# Editing a minibinder against the copper chaperone PCu(A)C

The starting design is a 64-residue minibinder, with three helices and a short strand, set against the copper chaperone PCu(A)C from Candidatus Competibacteraceae. All structures and outcomes here come from a prediction model, with nothing measured in the lab.

Target sequence: MKTTLSCLFLLMLSAPAFAAGEGGGIRIENARLPEMPPAAKTAAIYLDIVNSGAADRLLSAQAEATANQTELHATQFEGDIMRMRKIEAVDLAAGATTALKPGGLHIMLIELKQPLRASQSVPLALRFEKAGTVQITVPVLKREGAAAAASHAGHGQ

Starting design: QLSEKKIAKIARELLEFYLKNGSLSKKDIRKILKENYGIEDEKYVNYFFELIKEFIKQGLGYVV

In silico complex, binder last:
Amino acid sequence: MKTTLSCLFLLMLSAPAFAAGEGGGIRIENARLPEMPPAAKTAAIYLDIVNSGAADRLLSAQAEATANQTELHATQFEGDIMRMRKIEAVDLAAGATTALKPGGLHIMLIELKQPLRASQSVPLALRFEKAGTVQITVPVLKREGAAAAASHAGHGQ
Amino acid sequence: QLSEKKIAKIARELLEFYLKNGSLSKKDIRKILKENYGIEDEKYVNYFFELIKEFIKQGLGYVV
């Protein structure tokens, strides 16, 4: 008659261990800044936002050591025009990964204080409506030039 | 037909225009091709518009 109590106790201990370490919050992955020419005054940052928690919003980004202004942008293609648009926030669905990627959403650094070279890193503060501020360092990656882009399009198409 | 080197030069200039101004239209491309390269054939305006659109979508061309 004591064996039934022991089985219930063991079942209770097994279940909670799998869920405890995966809980909520924001994690940033794949952050990168493609290197810009030395005369460039702007730069784009791309990254993935992994939201393991409730729905949230990215409200702003700050790179005060690197640029005077930052903006959240969306890319639009309408008829005979392509355009970048400032947006007020990025919505982050509960339990989803939101990608900031070329041709879509990105963080724009405006009025760069100095040229950005490959192998440097950019301190970036991301302010979320619920999660608060997440601080990251963004590596500057070797650029893909217009010559490489033209070769890619001619080759790959 | 334009050489691969000239296509790359034009594409770089158009991407730089896009990044600087926050937009690029076929009208902008037509003006740049005519004024800077002596190109007036509308097939090249359409070609470069689609080329730059694909570069933006693939992340090629944030190099200014």

The binder's Gly22, Leu24 and Lys26 form backbone hydrogen bonds with the target's Met84, Met82 and Asp80, and Lys26 also makes a salt bridge to Asp80. Binder residues Tyr18, Leu24, Phe49, Ile52 and Ile56 surround the target's Met82, while the third helix covers target Phe77. In the binder's tail, Tyr62 rests on target Tyr46, and Val63 on target Arg143 and Glu144.

Each mutant is made from the working design, the best so far, and compared with it.

## 1. L60K

Problem: The binder's Leu60 lies in the tail, with no lasting hold on the target. What does a lysine do here?

Solution: Predicted binding is stronger, and L60K enters the working design. Lys60 finds no lasting partner either, but binder Glu4 now hydrogen-bonds to target Ser151, and the binder's Gly61 backbone to target Arg143. The benefit may be indirect, depending on how this particular tail settles.

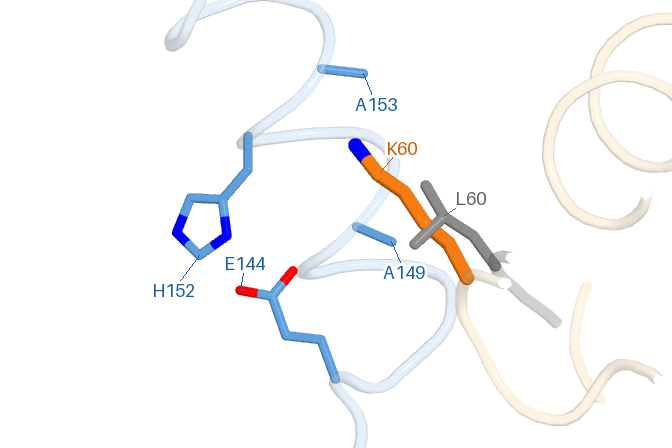
L60K near target Glu144, Ala149 and His152, with the old side chain gray, the new one orange and target residues blue. Dashes in these pictures mark polar contacts in a single prediction; the text follows the consensus of the predictions, so the two can differ.

## 2. F55I and K57I

Problem: In the binder's third helix, Phe55 rests on target Ala146 and Ala149, and Lys57 on target Phe77. What happens when both become isoleucine?

Solution: The predicted loss is large, so neither edit is kept. Ile57 still meets Phe77, but Ile55 leaves the alanines, the binder moves, and its Gly61 loses the bond to target Arg143. Isoleucine branches close to the backbone and may lack the reach needed at 55, though either edit could be responsible.

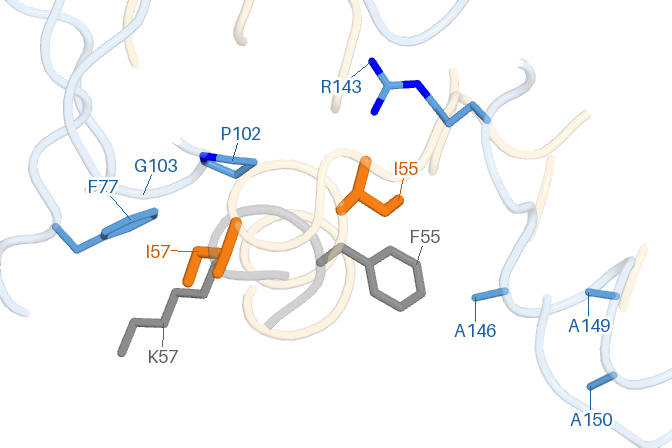
F55I and K57I with target Phe77, Ala146 and Ala149.

## 3. G61F

Problem: The binder's Gly61 hydrogen-bonds through its backbone to target Arg143 and Glu144. How does phenylalanine compare?

Solution: It comes out ahead in the prediction and is carried forward. Phe61 lies against target Met36, and binder Lys53 gains contact with target Met82. Both bonds from position 61 disappear, as does the one between binder Glu4 and target Ser151. Covering a nonpolar methionine plausibly repays more than those exposed bonds were worth.

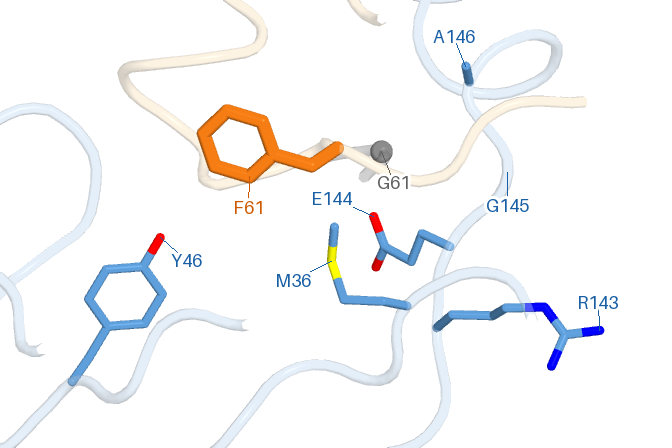
G61F with target Met36, Arg143 and Glu144.

## 4. Q58T

Problem: Gln58, in the binder's third helix, only grazes target Pro102. What follows from threonine here?

Solution: The mutant ranks lower and is set aside. Thr58 grazes the same proline, so the contacts offer no explanation. Threonine's poorer fit to helices is one possibility.

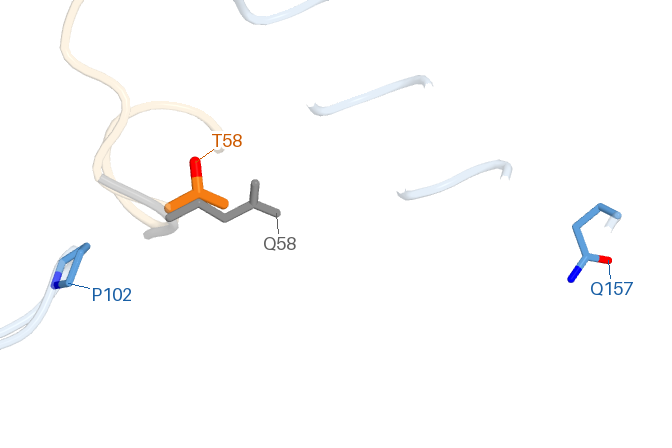
Q58T with target Pro102 and Gln157.

## 5. K60R and Y62Q

Problem: Binder Lys60 brushes target Glu144. Binder Tyr62 now lies against target Pro37, Arg143 and Gly145, with a backbone bond to target Ala146. How do arginine at 60 and glutamine at 62 fare?

Solution: Together they underperform in silico and are dropped. Arg60 forms a salt bridge with Glu144, while Gln62 keeps Pro37 and Arg143 but loses Gly145 and the backbone bond. The new charge pair may not offset the looser tail, but the two effects cannot be separated.

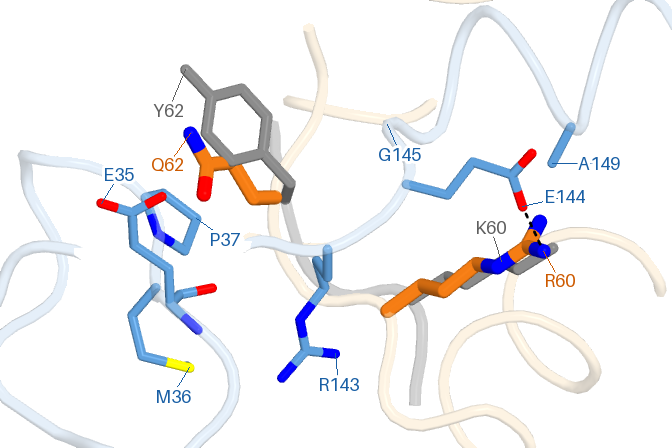
K60R and Y62Q with target Pro37, Arg143, Glu144 and Gly145.

## 6. Y62I

Problem: Binder Tyr62 spans target Pro37, Arg143 and Gly145 and bonds to the backbone of target Ala146. What does isoleucine do in its place?

Solution: Predicted binding is much weaker, and the tyrosine stays. Ile62 merely skims Arg143, the binder repositions, and its Lys53 leaves target Met82. Losing the hold on the Pro37 loop probably unsettles the wider interface, which suggests that being hydrophobic is not enough here.

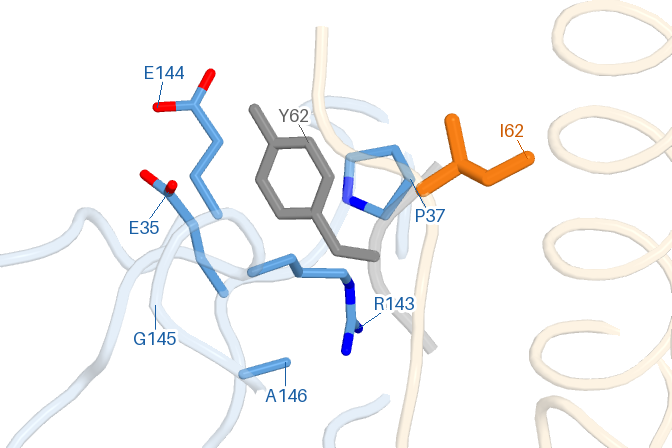
Y62I with target Pro37, Arg143, Gly145 and Ala146.

## 7. I52L and V63N

Problem: Binder Ile52 presses on target Met82, while binder Val63 lightly touches target Ala146. What comes of leucine at 52 and asparagine at 63?

Solution: The pair falls far behind in the prediction and is discarded. Leu52 keeps Met82 and Asn63 brushes target Arg143, but the binder sits differently. Its Tyr62 trades target Pro37 for Pro34, its Phe61 leaves target Met36, and its Lys53 leaves Met82. The displaced tail is a likely cause, though either edit could have moved it.

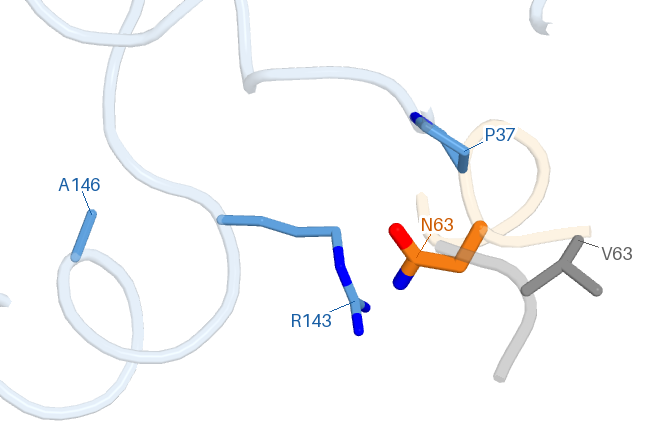
V63N with target Pro37, Arg143 and Ala146.

## 8. I56L and F61L

Problem: Binder Ile56 contacts target Phe77 and Met82 and makes a backbone bond to target Gly103. Binder Phe61 covers target Met36. How does leucine fare at both positions?

Solution: The result is a predicted loss, so the working design stands. Both leucines keep the same partners, which leaves the drop unexplained. One or both may fit those surfaces less closely.

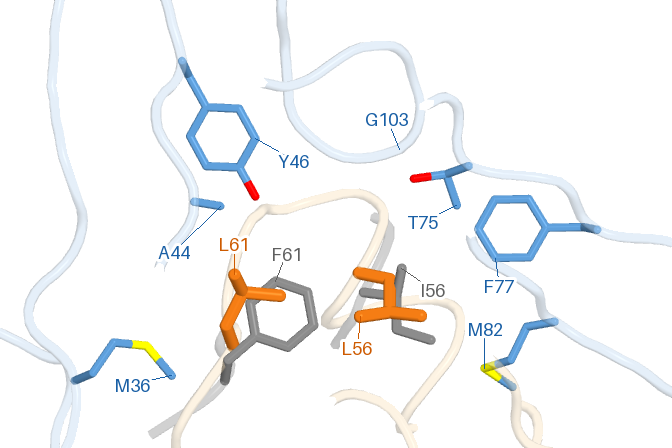
I56L and F61L with target Met36, Phe77, Met82 and Gly103.

## 9. Y62R

Problem: The binder's Tyr62 sits against target Pro37, Arg143 and Gly145, with its backbone bonded to target Ala146. What changes with arginine?

Solution: This mutant ranks far lower and is not kept. Arg62 retains only the backbone bond, and binder Lys53 loses target Met82. The lost packing, including that on Pro37, probably matters, and a positive charge beside Arg143 may add to the cost.

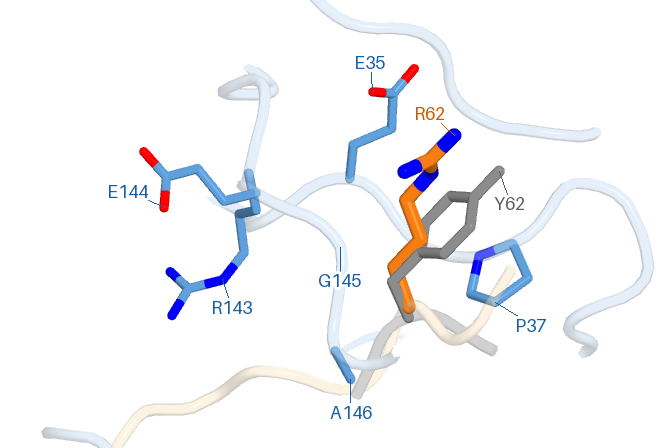
Y62R with target Pro37, Arg143 and Ala146.

## 10. E40T

Problem: Glu40 lies in a binder loop with no regular target partner. What is the effect of threonine?

Solution: Predicted binding is essentially unchanged, and Glu40 remains. Thr40 also stays clear of the target, which likely explains why removing the charge matters little.

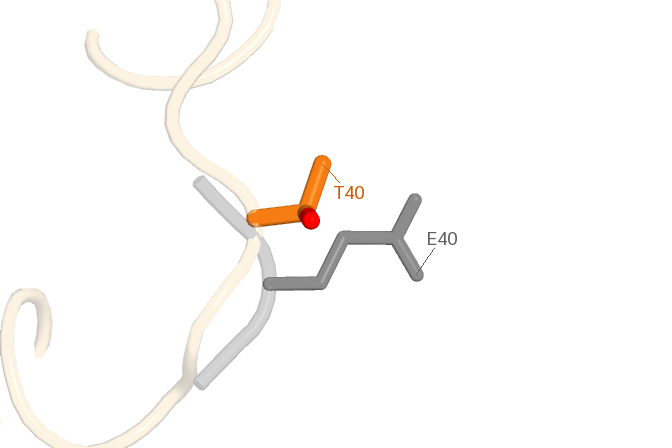
E40T, with no target residue near enough to draw.

## 11. L24K and Q58N

Problem: Leu24, on the binder's strand, meets target Met82 through both its side chain and a backbone bond. Binder Gln58 skims target Pro102. How do lysine at 24 and asparagine at 58 perform?

Solution: They underperform badly in silico, and both are dropped. The model cannot place the binder reliably, so no new contacts can be read. A charge in the nonpolar cluster around Met82 is a plausible cause, but asparagine could also weaken the third helix.

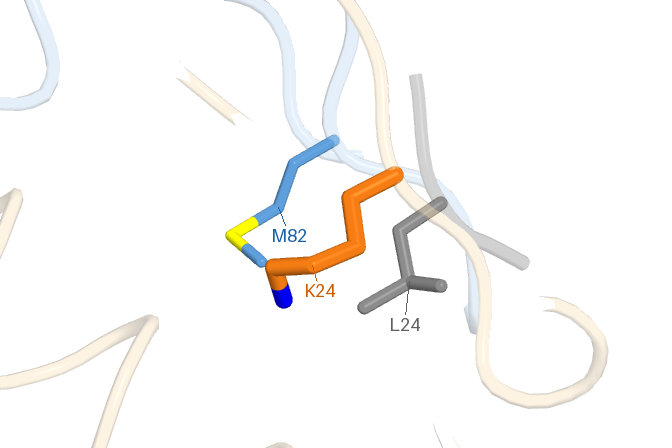
L24K with target Met82.

## 12. A8K and E16L

Problem: Ala8 and Glu16, in the binder's first helix, have no persistent target contacts. What happens with lysine at 8 and leucine at 16?

Solution: The pair outperforms the working design in silico, and both edits join it. Lys8 stays off the target, but Leu16 settles against target Ala39 and Ala40, and binder Tyr62 gains target Pro38. Leucine should suit this nonpolar loop better than glutamate does, although a contribution from A8K cannot be excluded.

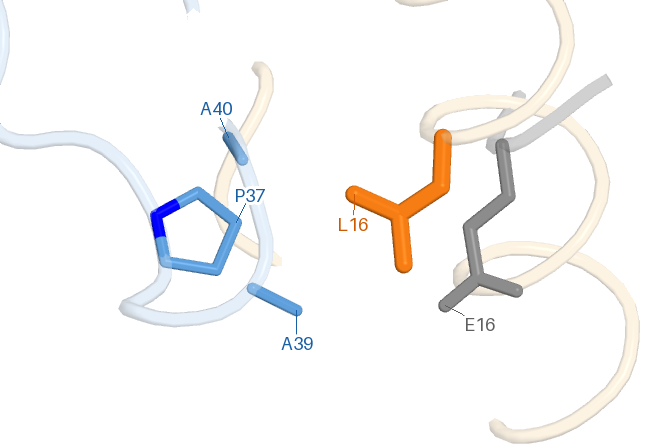
E16L with target Pro37, Ala39 and Ala40.

## 13. F55L

Problem: The binder's Phe55 now leans on target Ala146 alone. How does leucine compare?

Solution: The two rank about equally, so Phe55 is retained. Leu55 keeps Ala146, and binder Ser23 picks up target Ile81. A nonpolar side chain that reaches the alanine seems sufficient, with or without a ring.

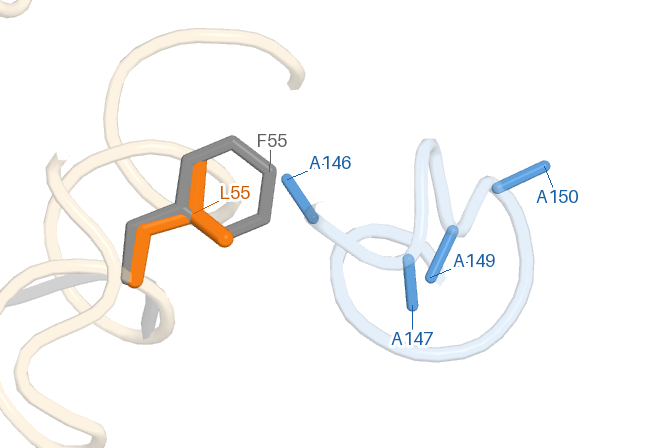
F55L with target Ala146, Ala149 and Ala150.

## 14. Y62E

Problem: Binder Tyr62 now touches target Met36, Pro37, Pro38 and Arg143. What does glutamate do among them?

Solution: Predicted binding is weaker, and the edit is left out. Residue 62 still meets Arg143 and adds a backbone hydrogen bond to it, but gives up the methionine and both prolines. Binder Tyr47 also leaves target Ala153. An opposite charge beside the arginine apparently cannot replace contact with the nonpolar loop.

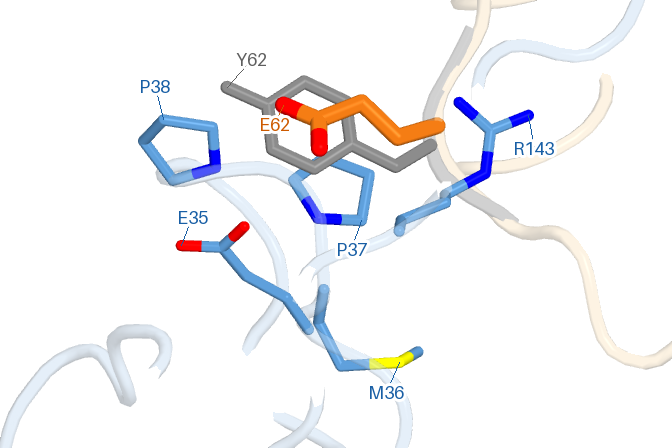
Y62E with target Met36, Pro37, Pro38 and Arg143.

## 15. Y47F

Problem: Tyr47, in the binder's third helix, hydrogen-bonds to the backbone of target Ala150 and rests on target Ala153. What happens without its hydroxyl?

Solution: The prediction is about level, and Tyr47 stays. Phe47 loses the bond but keeps Ala153, suggesting that the hydroxyl adds little.

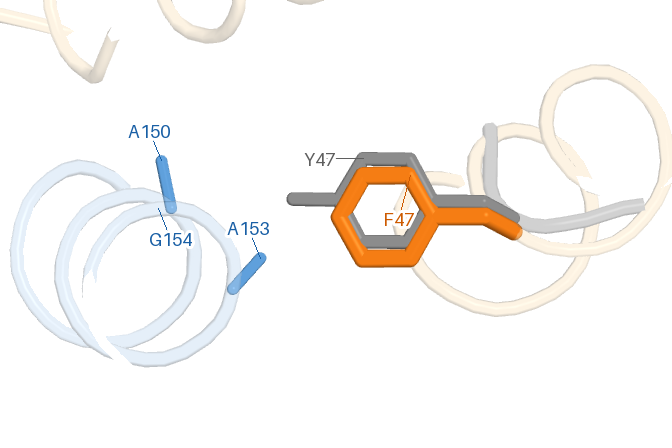
Y47F with target Ala150 and Ala153.

## 16. L24W and Y62F

Problem: Binder Leu24 lies on target Met82 and bonds to its backbone, while binder Tyr62 covers target Met36, Pro37, Pro38 and Arg143. What follows from tryptophan at 24 and phenylalanine at 62?

Solution: A large predicted loss follows, and neither is adopted. Trp24 keeps both links to Met82, but binder Tyr18 loses target Arg83. Phe62 holds Pro37 and Arg143 and gains a backbone bond to target Ala146, yet leaves Met36 and Pro38. Crowding by tryptophan, reduced coverage of the loop, or both could be responsible.

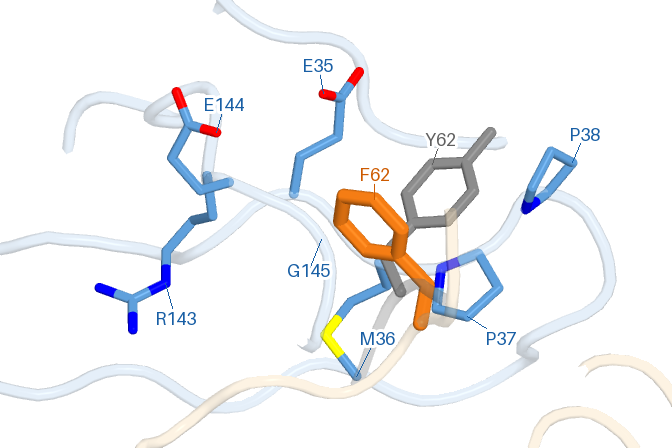
Y62F with target Met36, Pro37, Pro38 and Arg143.

## 17. K60L

Problem: Binder Lys60 now rests on target Ala146. What does restoring the original leucine do?

Solution: The ranking hardly moves, and Lys60 remains. Leu60 meets target Gly145, while binder Phe55 trades Ala146 for target Ala149. Lysine's earlier advantage seems to have depended on its surroundings, which later edits have changed.

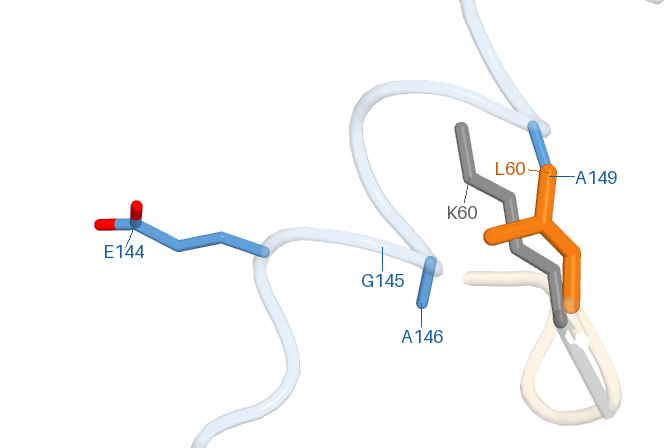
K60L with target Gly145, Ala146 and Ala149.

## 18. Y62N

Problem: The binder's Tyr62 contacts target Met36, Pro37, Pro38 and Arg143. How does asparagine fare there?

Solution: Predicted binding is about the same, so the working design keeps its tyrosine. Asn62 holds Met36 and Pro37, and binder Leu19 gains Pro37 too. Binder Tyr47 loses target Ala153, and binder Phe55 and Lys60 lose target Ala146. Among single edits at 62, only this one preserves contact with Pro37, hinting that holding the loop matters more than having a ring.

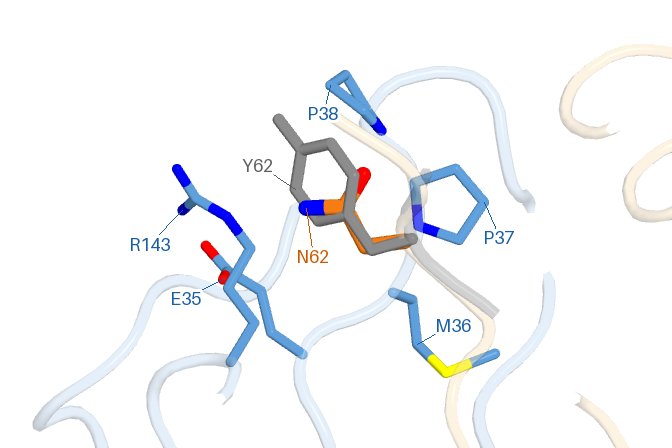
Y62N with target Met36, Pro37, Pro38 and Arg143.

## The final design

The best design overall carries A8K, E16L, L60K and G61F. It ranks far above the start, and its interface is predicted with confidence.

Final sequence: QLSEKKIKKIARELLLFYLKNGSLSKKDIRKILKENYGIEDEKYVNYFFELIKEFIKQGKFYVV

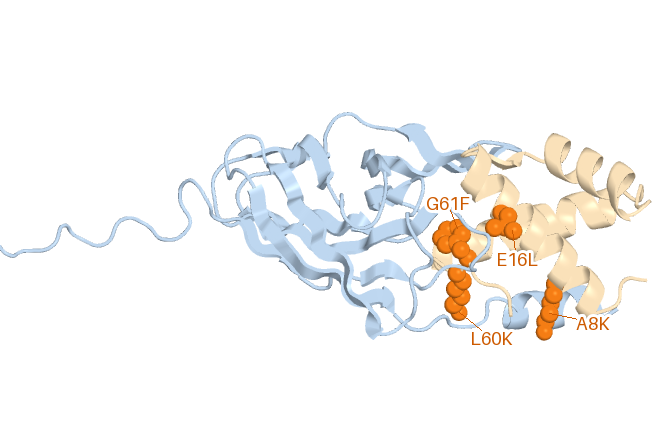
The final complex, with the target pale blue, the binder pale orange and side chains that differ from the start as orange spheres.

## What this target wants from a binder

The predictions favor a binder whose residues 22 to 26 pair with the target's backbone from Asp80 to Met84, with Lys26 facing Asp80. Around target Met82 and Phe77, they favor a largely nonpolar cluster of binder Tyr18, Leu24, Phe49, Ile52 and Ile56. Every mutant that alters 24, 52 or 56 ranks lower, though each also carries a second edit.

They also favor covering the target's loop from Met36 to Ala40. Phenylalanine at binder position 61 suits Met36, and leucine at 16 probably suits the two alanines. Position 62 appears to need a side chain that stays against Met36 and Pro37, as tyrosine and asparagine do. Contacts with the target's alanine-rich end look more forgiving, accepting phenylalanine or leucine at binder position 55, tyrosine or phenylalanine at 47 and, in the final setting, lysine or leucine at 60.

The predictions argue against isoleucine, arginine or glutamate at 62 and threonine at 58, and less certainly against charge or extra bulk at 24. Above all, they disfavor giving up contact with the Met36 loop for an exposed polar bond.